User: Which surface of this glutaredoxin domain-containing protein does the antibody Fv cover?

Target: MKVEMYTLSTCPWCNKTKEFFKEKNIDFNYIDYDLADDEEKKRIIADMRQSAGQTSFPFVKIDDEVVVGYDIDKYEELIAKAS

Starting Fv: VH: EVKLEESGGGLVQPGGSMKLSCAASGFDISNYAMDWVRQSPEKGLEWVAEIMGGSKNPAIHYAESVKGRFTVSRDDSKSSVYLQMNSLRAEDTGIYYCSGPDGRYWGQGTLVTVSA VL: QVVLTQSPGIMSASPGEKVTITCSASSSDSYMYWFQQKPGTSPKLWIYSTSNLISGVPARFRGSGSGTSYSLTISRMEAEDAATYYCQQFKDETWTFGGGTKLEIK

This is the structural model for those sequences.
Amino acid sequence: MKVEMYTLSTCPWCNKTKEFFKEKNIDFNYIDYDLADDEEKKRIIADMRQSAGQTSFPFVKIDDEVVVGYDIDKYEELIAKAS
Amino acid sequence: EVKLEESGGGLVQPGGSMKLSCAASGFDISNYAMDWVRQSPEKGLEWVAEIMGGSKNPAIHYAESVKGRFTVSRDDSKSSVYLQMNSLRAEDTGIYYCSGPDGRYWGQGTLVTVSA
Amino acid sequence: QVVLTQSPGIMSASPGEKVTITCSASSSDSYMYWFQQKPGTSPKLWIYSTSNLISGVPARFRGSGSGTSYSLTISRMEAEDAATYYCQQFKDETWTFGGGTKLEIK
Repeated sequence: MKVEMYTLSTCPWCNKTKEFFKEKNIDFNYIDYDLADDEEKKRIIADMRQSAGQTSFPFVKIDDEVVVGYDIDKYEELIAKAS
Repeated sequence: EVKLEESGGGLVQPGGSMKLSCAASGFDISNYAMDWVRQSPEKGLEWVAEIMGGSKNPAIHYAESVKGRFTVSRDDSKSSVYLQMNSLRAEDTGIYYCSGPDGRYWGQGTLVTVSA
Repeated sequence: QVVLTQSPGIMSASPGEKVTITCSASSSDSYMYWFQQKPGTSPKLWIYSTSNLISGVPARFRGSGSGTSYSLTISRMEAEDAATYYCQQFKDETWTFGGGTKLEIK
């Protein structure tokens, strides 16, 4: 199972999402959008729009599925599906 | 240079209404949550409301003390956030700041005085 | 609703002294944010997510804590550190500020 996120460095919702996956012992990678350079910011926004039509943080990819925002029930659903 | 600039404050009677504006420049607010925070000598800093970014129907959260009386909104095409305040009370008096994301940037504040 | 209690309300410190400001939360399971405010100016985010310094904040500042007990520490007080410091907690979709601690230079 591959977990990747777009986050903001100061965002408490993003922290809660990271803690959820840590508590489940699931490795994840993230990119802090607010610390990215302008070209990387453009790429991230384009990806979010293409994959979900939304640019809200945290933005979570679990394998080929996208969850926009802090949504524990959806995370648990996708984790169960992947196992 | 990032800049947030509040406007629209002033003197208003109890029970009255007022609309505050916050204009942002130097960054694109459309993907960020934005907040209103007020300050008074009696209560110090008090969070008022937050409107989420990156959505046409953003989630909105209010402090219990203002719920039902205040409405936050945003217009990302104008880089602006608004606070509509209704049924104003003396305890709503204070300096109102626009802030975000997560307290990273603050405006200079606009004074709202609710007095008979 | 979360209640944040800052202690002390006012304190003084001489240059070079270690300063500790505390923030007690009525509910655990959160991250603490700290703001510095000088008279006539807007608050500035100083420390986020309990222990991370905002870029440009001097290294003599440290944030720490967990559960219901959090602190901001200045290892060696400098005159420019005189300000009011507010803690802030995010919980249950809302933000709450502490009452503030006014730090004065002796």

Reply: It covers the loop from L8 to C11, the adjoining helix with P12, W13, N15 and K16, and nearby D34, T55 and S56. Binder residues carry H: (heavy) or L: (light), target residues have no prefix, and numbering is sequential along each chain. All structures and outcomes here are computed predictions, with no binding measurements behind them.

User: Taking the start as parent, what do H:G54S, L:F90Q and L:W95H do?

Reply: H:G54 hydrogen-bonds through its backbone to T55 and S56. L:F90 lies against P12, W13 and K16, and L:W95 against P12. The modelled interaction gets weaker, with no reliable placement. More polar side chains probably suit the proline and tryptophan poorly.

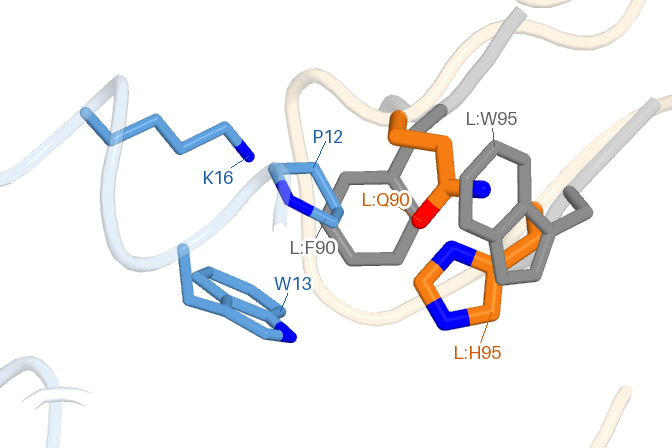
L:F90Q and L:W95H near P12, W13 and K16, with old side chains gray, new ones orange and target residues blue. In every panel, a dashed line is a polar contact in that particular model; some don't hold up in repeat predictions, and the text doesn't count them.

User: What about H:R104Y with L:Y48F?

Reply: H:R104 bonds to T10 and forms a salt bridge with D34, while the framework residue L:Y48 rests on S9 and T10. The pair is predicted to diminish binding, leaving the pose uncertain. Losing the charge pair or the tyrosine hydroxyl could be responsible.

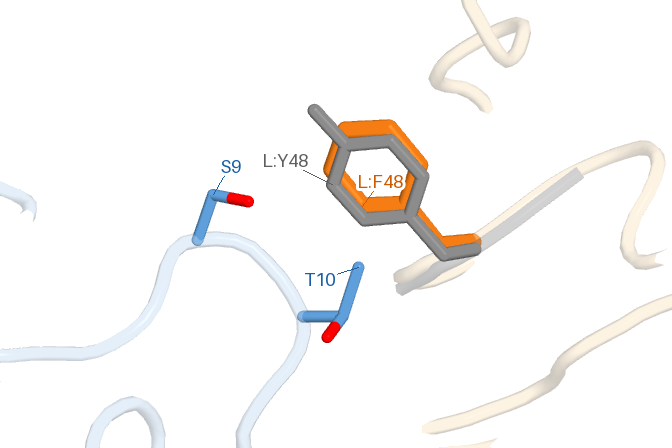
L:Y48F near S9 and T10, overlaid on the parent's pose.

User: And L:D29Q, L:Y31S and L:Y48E?

Reply: L:D29 grazes K16, L:Y31 contacts N15 and bonds to E19, and L:Y48 covers S9 and T10. The modelled interaction weakens and no clear pose emerges. Removing two rings may leave too little surface against the target.

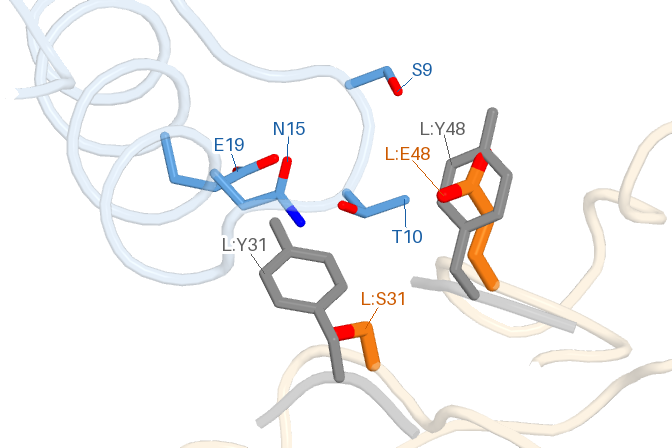
L:Y31S and L:Y48E near S9, T10, N15 and E19, overlaid on the parent's pose.

User: How do H:M52V and H:P101Q fare?

Reply: H:M52 only brushes W13, and H:P101, in CDR-H3, brushes T10. Together they are predicted to boost binding, so this variant becomes the parent. H:Q101 hydrogen-bonds to T10 and D34, while H:V52 remains marginal. The amide plausibly offsets the loss of H:R104's salt bridge and H:D102's packing on C11.

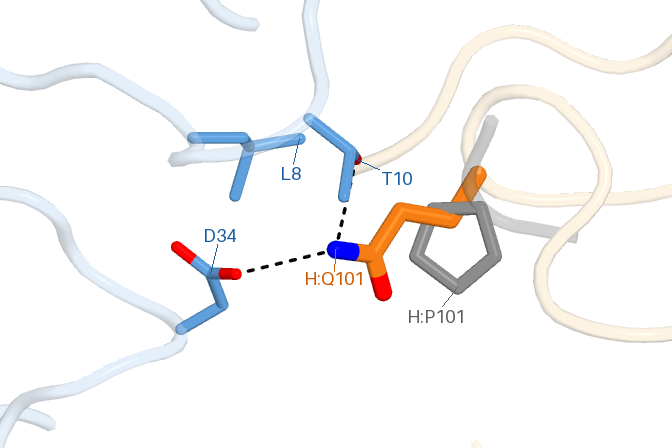
H:P101Q with L8, T10 and D34.

User: What happens with L:Y33D and L:Y48G?

Reply: L:Y33 bonds to the T10 backbone, and L:Y48 sits on S9 and T10. The modelled interaction gets weaker. The binder shifts, leaving L:D33 skimming G53 and Q54 and L:G48 skimming Q54, which suggests the tyrosines help position it.

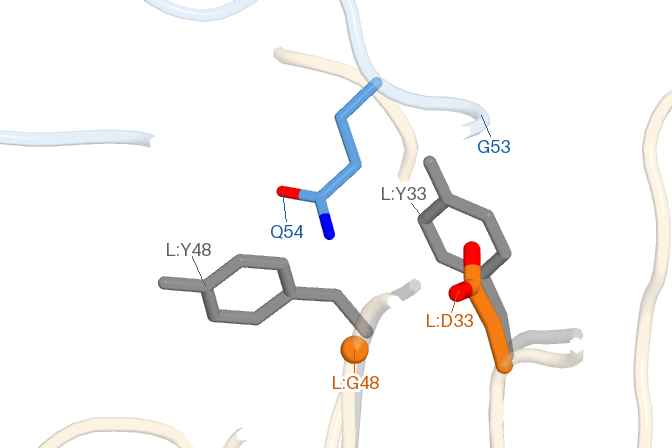
L:Y33D and L:Y48G near G53 and Q54, with the parent overlaid on the new pose.

User: How about H:E50I with L:Y48R?

Reply: H:E50 hydrogen-bonds to W13, and L:Y48 leans on S9 and T10. Predicted binding diminishes, without a dependable pose. Isoleucine cannot keep that bond, and arginine may fit the loop less well than a ring.

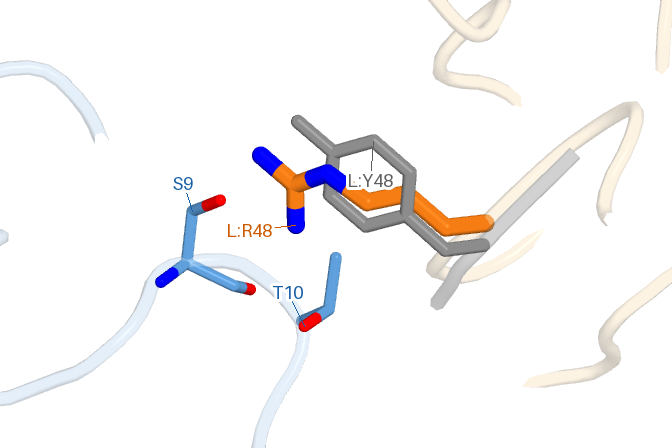
L:Y48R near S9 and T10, overlaid on the parent's pose.

User: What do H:V52F and L:Y31L do?

Reply: H:V52 hardly reaches W13, while L:Y31 contacts N15 and bonds to E19. The modelled interaction is weaker. H:F52 now packs against W13, but L:L31 keeps only N15. Losing a polar partner for this helix may outweigh the added packing.

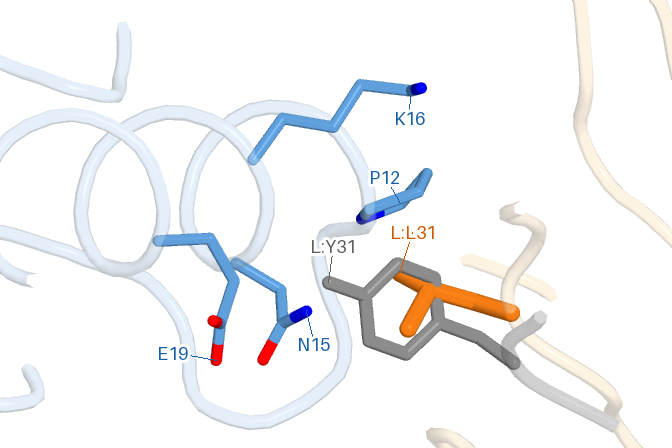
L:Y31L with P12, N15, K16 and E19.

User: And H:N31L with L:K91D?

Reply: H:N31 bonds to T55 and touches F57, whereas L:K91 has no lasting contact. These changes are predicted to diminish binding. The pose is unresolved, so contacts cannot say why.

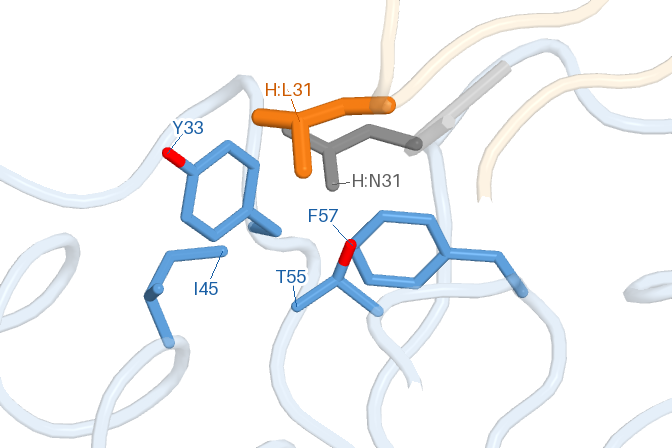
H:N31L with Y33, I45, T55 and F57.

User: What about L:Y31V and L:S49N?

Reply: L:Y31 meets N15 and bonds to E19, and L:S49 lightly touches S9 and N15. The modelled interaction gets much weaker, with no trustworthy pose. Valine is probably too short and nonpolar for this helix face, though the asparagine may contribute.

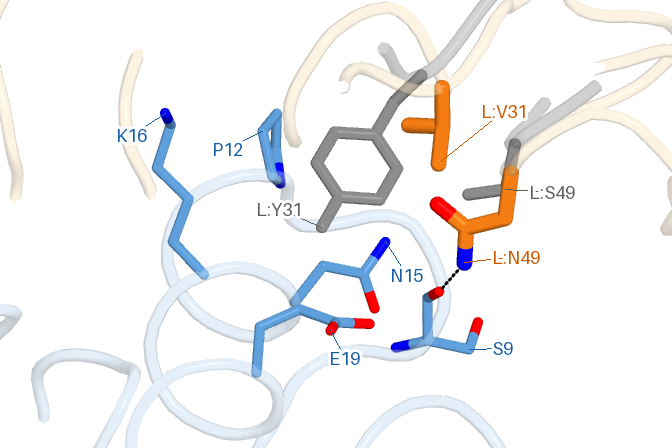
L:Y31V and L:S49N with S9, P12, N15, K16 and E19.

User: How do H:D28G and L:Y48I fare?

Reply: H:D28 forms a salt bridge with R49, and L:Y48 covers S9 and T10. Binding is predicted to diminish, and the placement is unclear. Either the missing charge or the missing ring could matter.

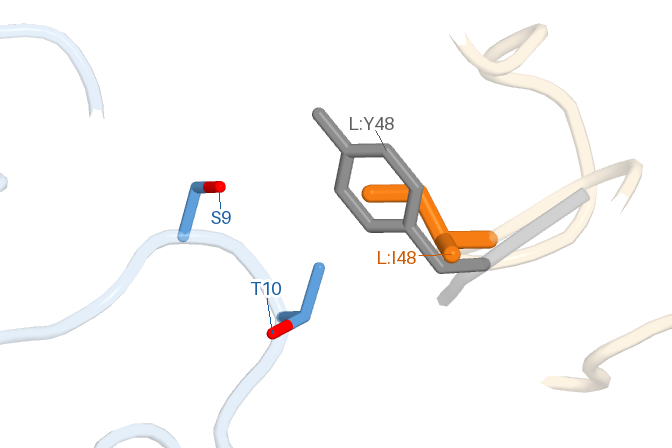
L:Y48I near S9 and T10, overlaid on the parent's pose.

User: What happens with H:G53N, L:Y33V and L:F90N?

Reply: H:G53 grazes S56, L:Y33 bonds to the T10 backbone, and L:F90 lies on P12 and W13. The modelled interaction weakens. In an altered pose, H:N53 meets L8, L:N90 contacts R49, and L:V33 has no stable partner. The lost rings probably helped anchor the original arrangement.

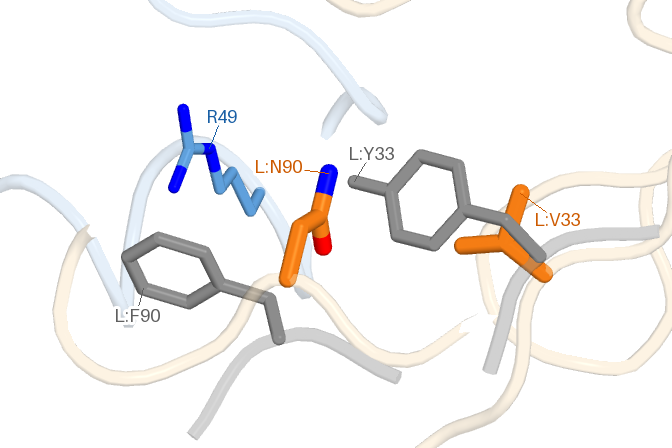
L:F90N and L:Y33V with R49, the parent overlaid on the new pose.

User: And H:D102F with L:Y31Q?

Reply: H:D102 bonds to T10 and the C11 backbone and touches P12. L:Y31 contacts N15 and bonds to E19. The modelled interaction gets stronger, making this the new parent.

H:F102 packs against C11, P12 and W13, a nonpolar patch that likely suits a ring better than a charge. L:Q31 keeps the E19 bond, L:S30 adds another, and L:D29 pairs with K16. L:Y33 trades its T10 bond for packing on P12, which L:W95 leaves. Neither change is tested alone.

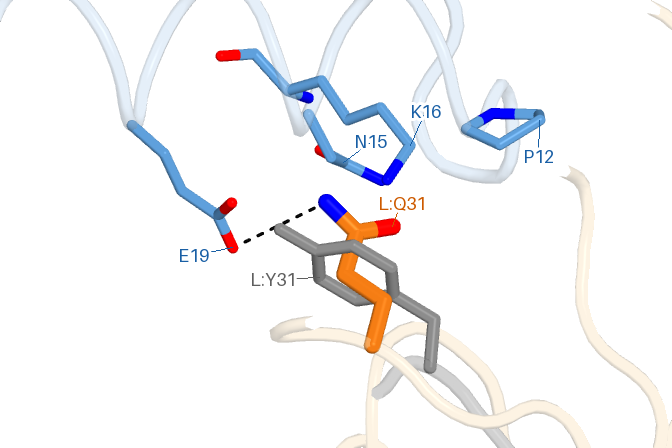
L:Y31Q with P12, N15, K16 and E19.

User: What do L:Y33I and L:Y48N do?

Reply: Here L:Y33 rests on P12 and L:Y48 on T10. A large drop in binding is predicted, with no settled pose. Smaller side chains probably cannot cover this stretch as the tyrosines do.

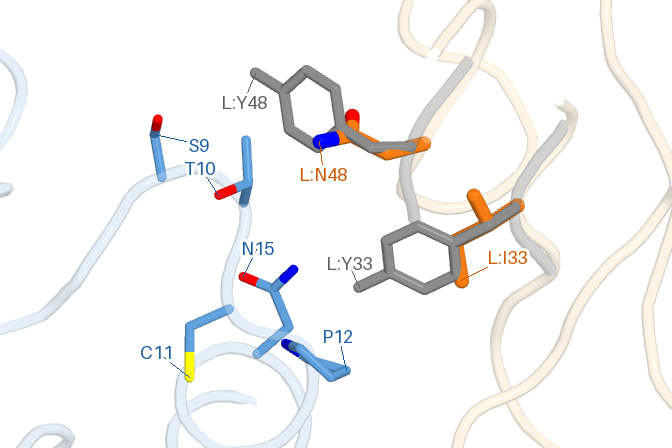
L:Y33I and L:Y48N with S9, T10, C11, P12 and N15.

User: How about H:N31D, H:Y32L and H:V52S?

Reply: H:N31 touches I45 and bonds to T55, H:Y32 lies against L8 and Y33, and H:V52 skims S56. The modelled interaction gets weaker. H:D31 keeps T55 but loses I45, H:L32 scarcely reaches L8, and H:S52 has no persistent contact. Reduced nonpolar packing is a likely cause, despite small gains at L8 and S9 elsewhere.

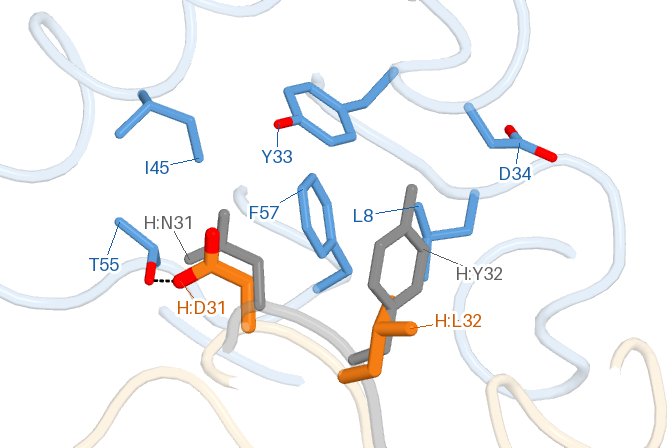
H:N31D and H:Y32L with L8, Y33, D34, I45, T55 and F57.

User: What about H:Y32V with L:S49E?

Reply: H:Y32 packs against L8 and Y33, and L:S49 bonds to N15. The pair is predicted to diminish binding. H:V32 keeps only L8. L:E49 still bonds to N15 but brings a negative charge close to E19. Repulsion may explain why both bonds to E19 and the K16 salt bridge disappear, although some backbone bonds form.

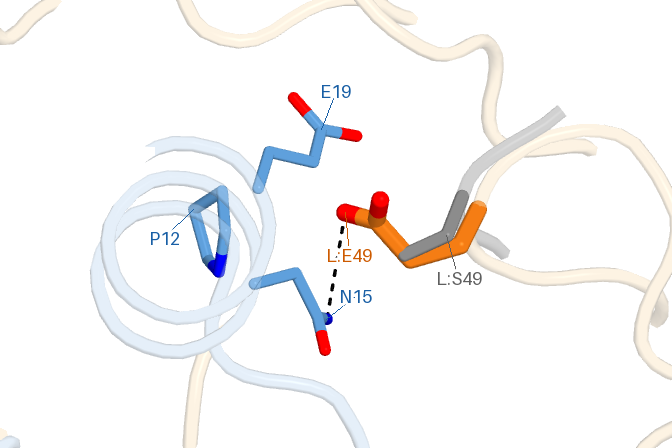
L:S49E with P12, N15 and E19.

User: And H:N31L, L:K91D and L:E93N?

Reply: H:N31 touches I45 and bonds to T55, while L:K91 and L:E93 only brush W13. This combination is predicted to boost binding and becomes the parent.

H:L31 nestles against Y33, I45 and T55, a plausible home for leucine, as H:Y32 lets go of Y33. L:D91 has no lasting contact and L:N93 stays marginal. The bonds to E19 vanish, and L:Q31 bonds to N15 and the P12 backbone instead. H:N31L with L:K91D weakened the modelled interaction earlier, so the different parent or L:E93N seems to matter.

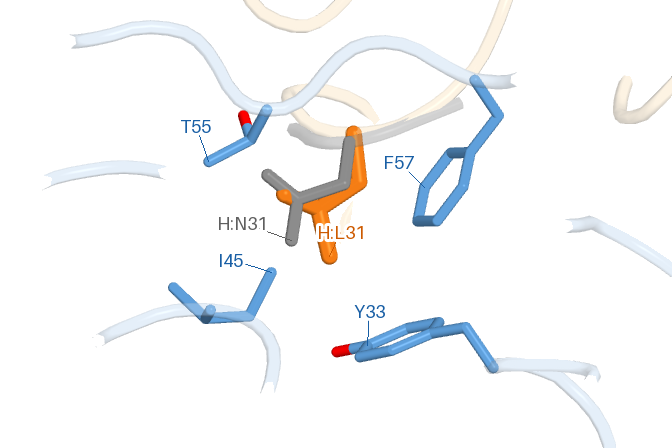
H:N31L with Y33, I45, T55 and F57.

User: How do H:V52G, L:Y33W and L:Y48F fare?

Reply: H:V52 has no regular contact, L:Y33 bonds to the T10 backbone and rests on P12, and L:Y48 covers S9 and T10. The modelled interaction gets far weaker. H:G52 stays out of contact and both new rings keep the packing, but the T10 bond is gone and L:Q31 loses its packing on P12 and N15 and its P12 bond. The bulkier tryptophan may displace it.

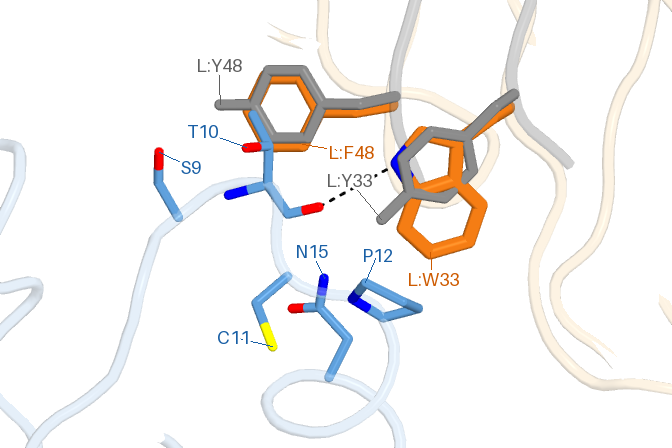
L:Y33W and L:Y48F with S9, T10, C11, P12 and N15.

User: Which design comes out best overall?

Reply: The one carrying H:N31L, H:M52V, H:P101Q, H:D102F, L:Y31Q, L:K91D and L:E93N. It is predicted to bind far more strongly than the start, with moderate confidence in its interface.

Final Fv: VH: EVKLEESGGGLVQPGGSMKLSCAASGFDISLYAMDWVRQSPEKGLEWVAEIVGGSKNPAIHYAESVKGRFTVSRDDSKSSVYLQMNSLRAEDTGIYYCSGQFGRYWGQGTLVTVSA VL: QVVLTQSPGIMSASPGEKVTITCSASSSDSQMYWFQQKPGTSPKLWIYSTSNLISGVPARFRGSGSGTSYSLTISRMEAEDAATYYCQQFDDNTWTFGGGTKLEIK

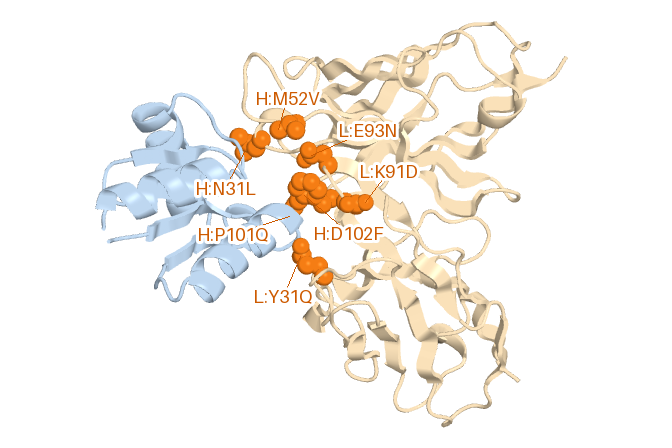
The whole final complex, with the target pale blue, the binder pale orange and side chains that differ from the start as orange spheres.

User: What does this target want from a binder?

Reply: The predictions favor aromatic rings over P12 and W13, from H:F102 and L:F90, and tyrosines at L:33 and L:48 along S9 to P12. H:Y32 covers L8, and leucine can fit at H:31 against Y33 and I45. Polar spots suit amides: H:Q101 for T10 and D34, and L:Q31 for N15 and the P12 backbone. L:D29 pairs with K16, while H:G53 and H:G54 offer backbone bonds to S56 and T55.

The predictions disfavor replacing those tyrosines or L:F90, putting serine, valine or leucine at L:31, and placing an acid at L:49 near E19. Because every variant combines changes, these preferences are inferences, and they can depend on the parent.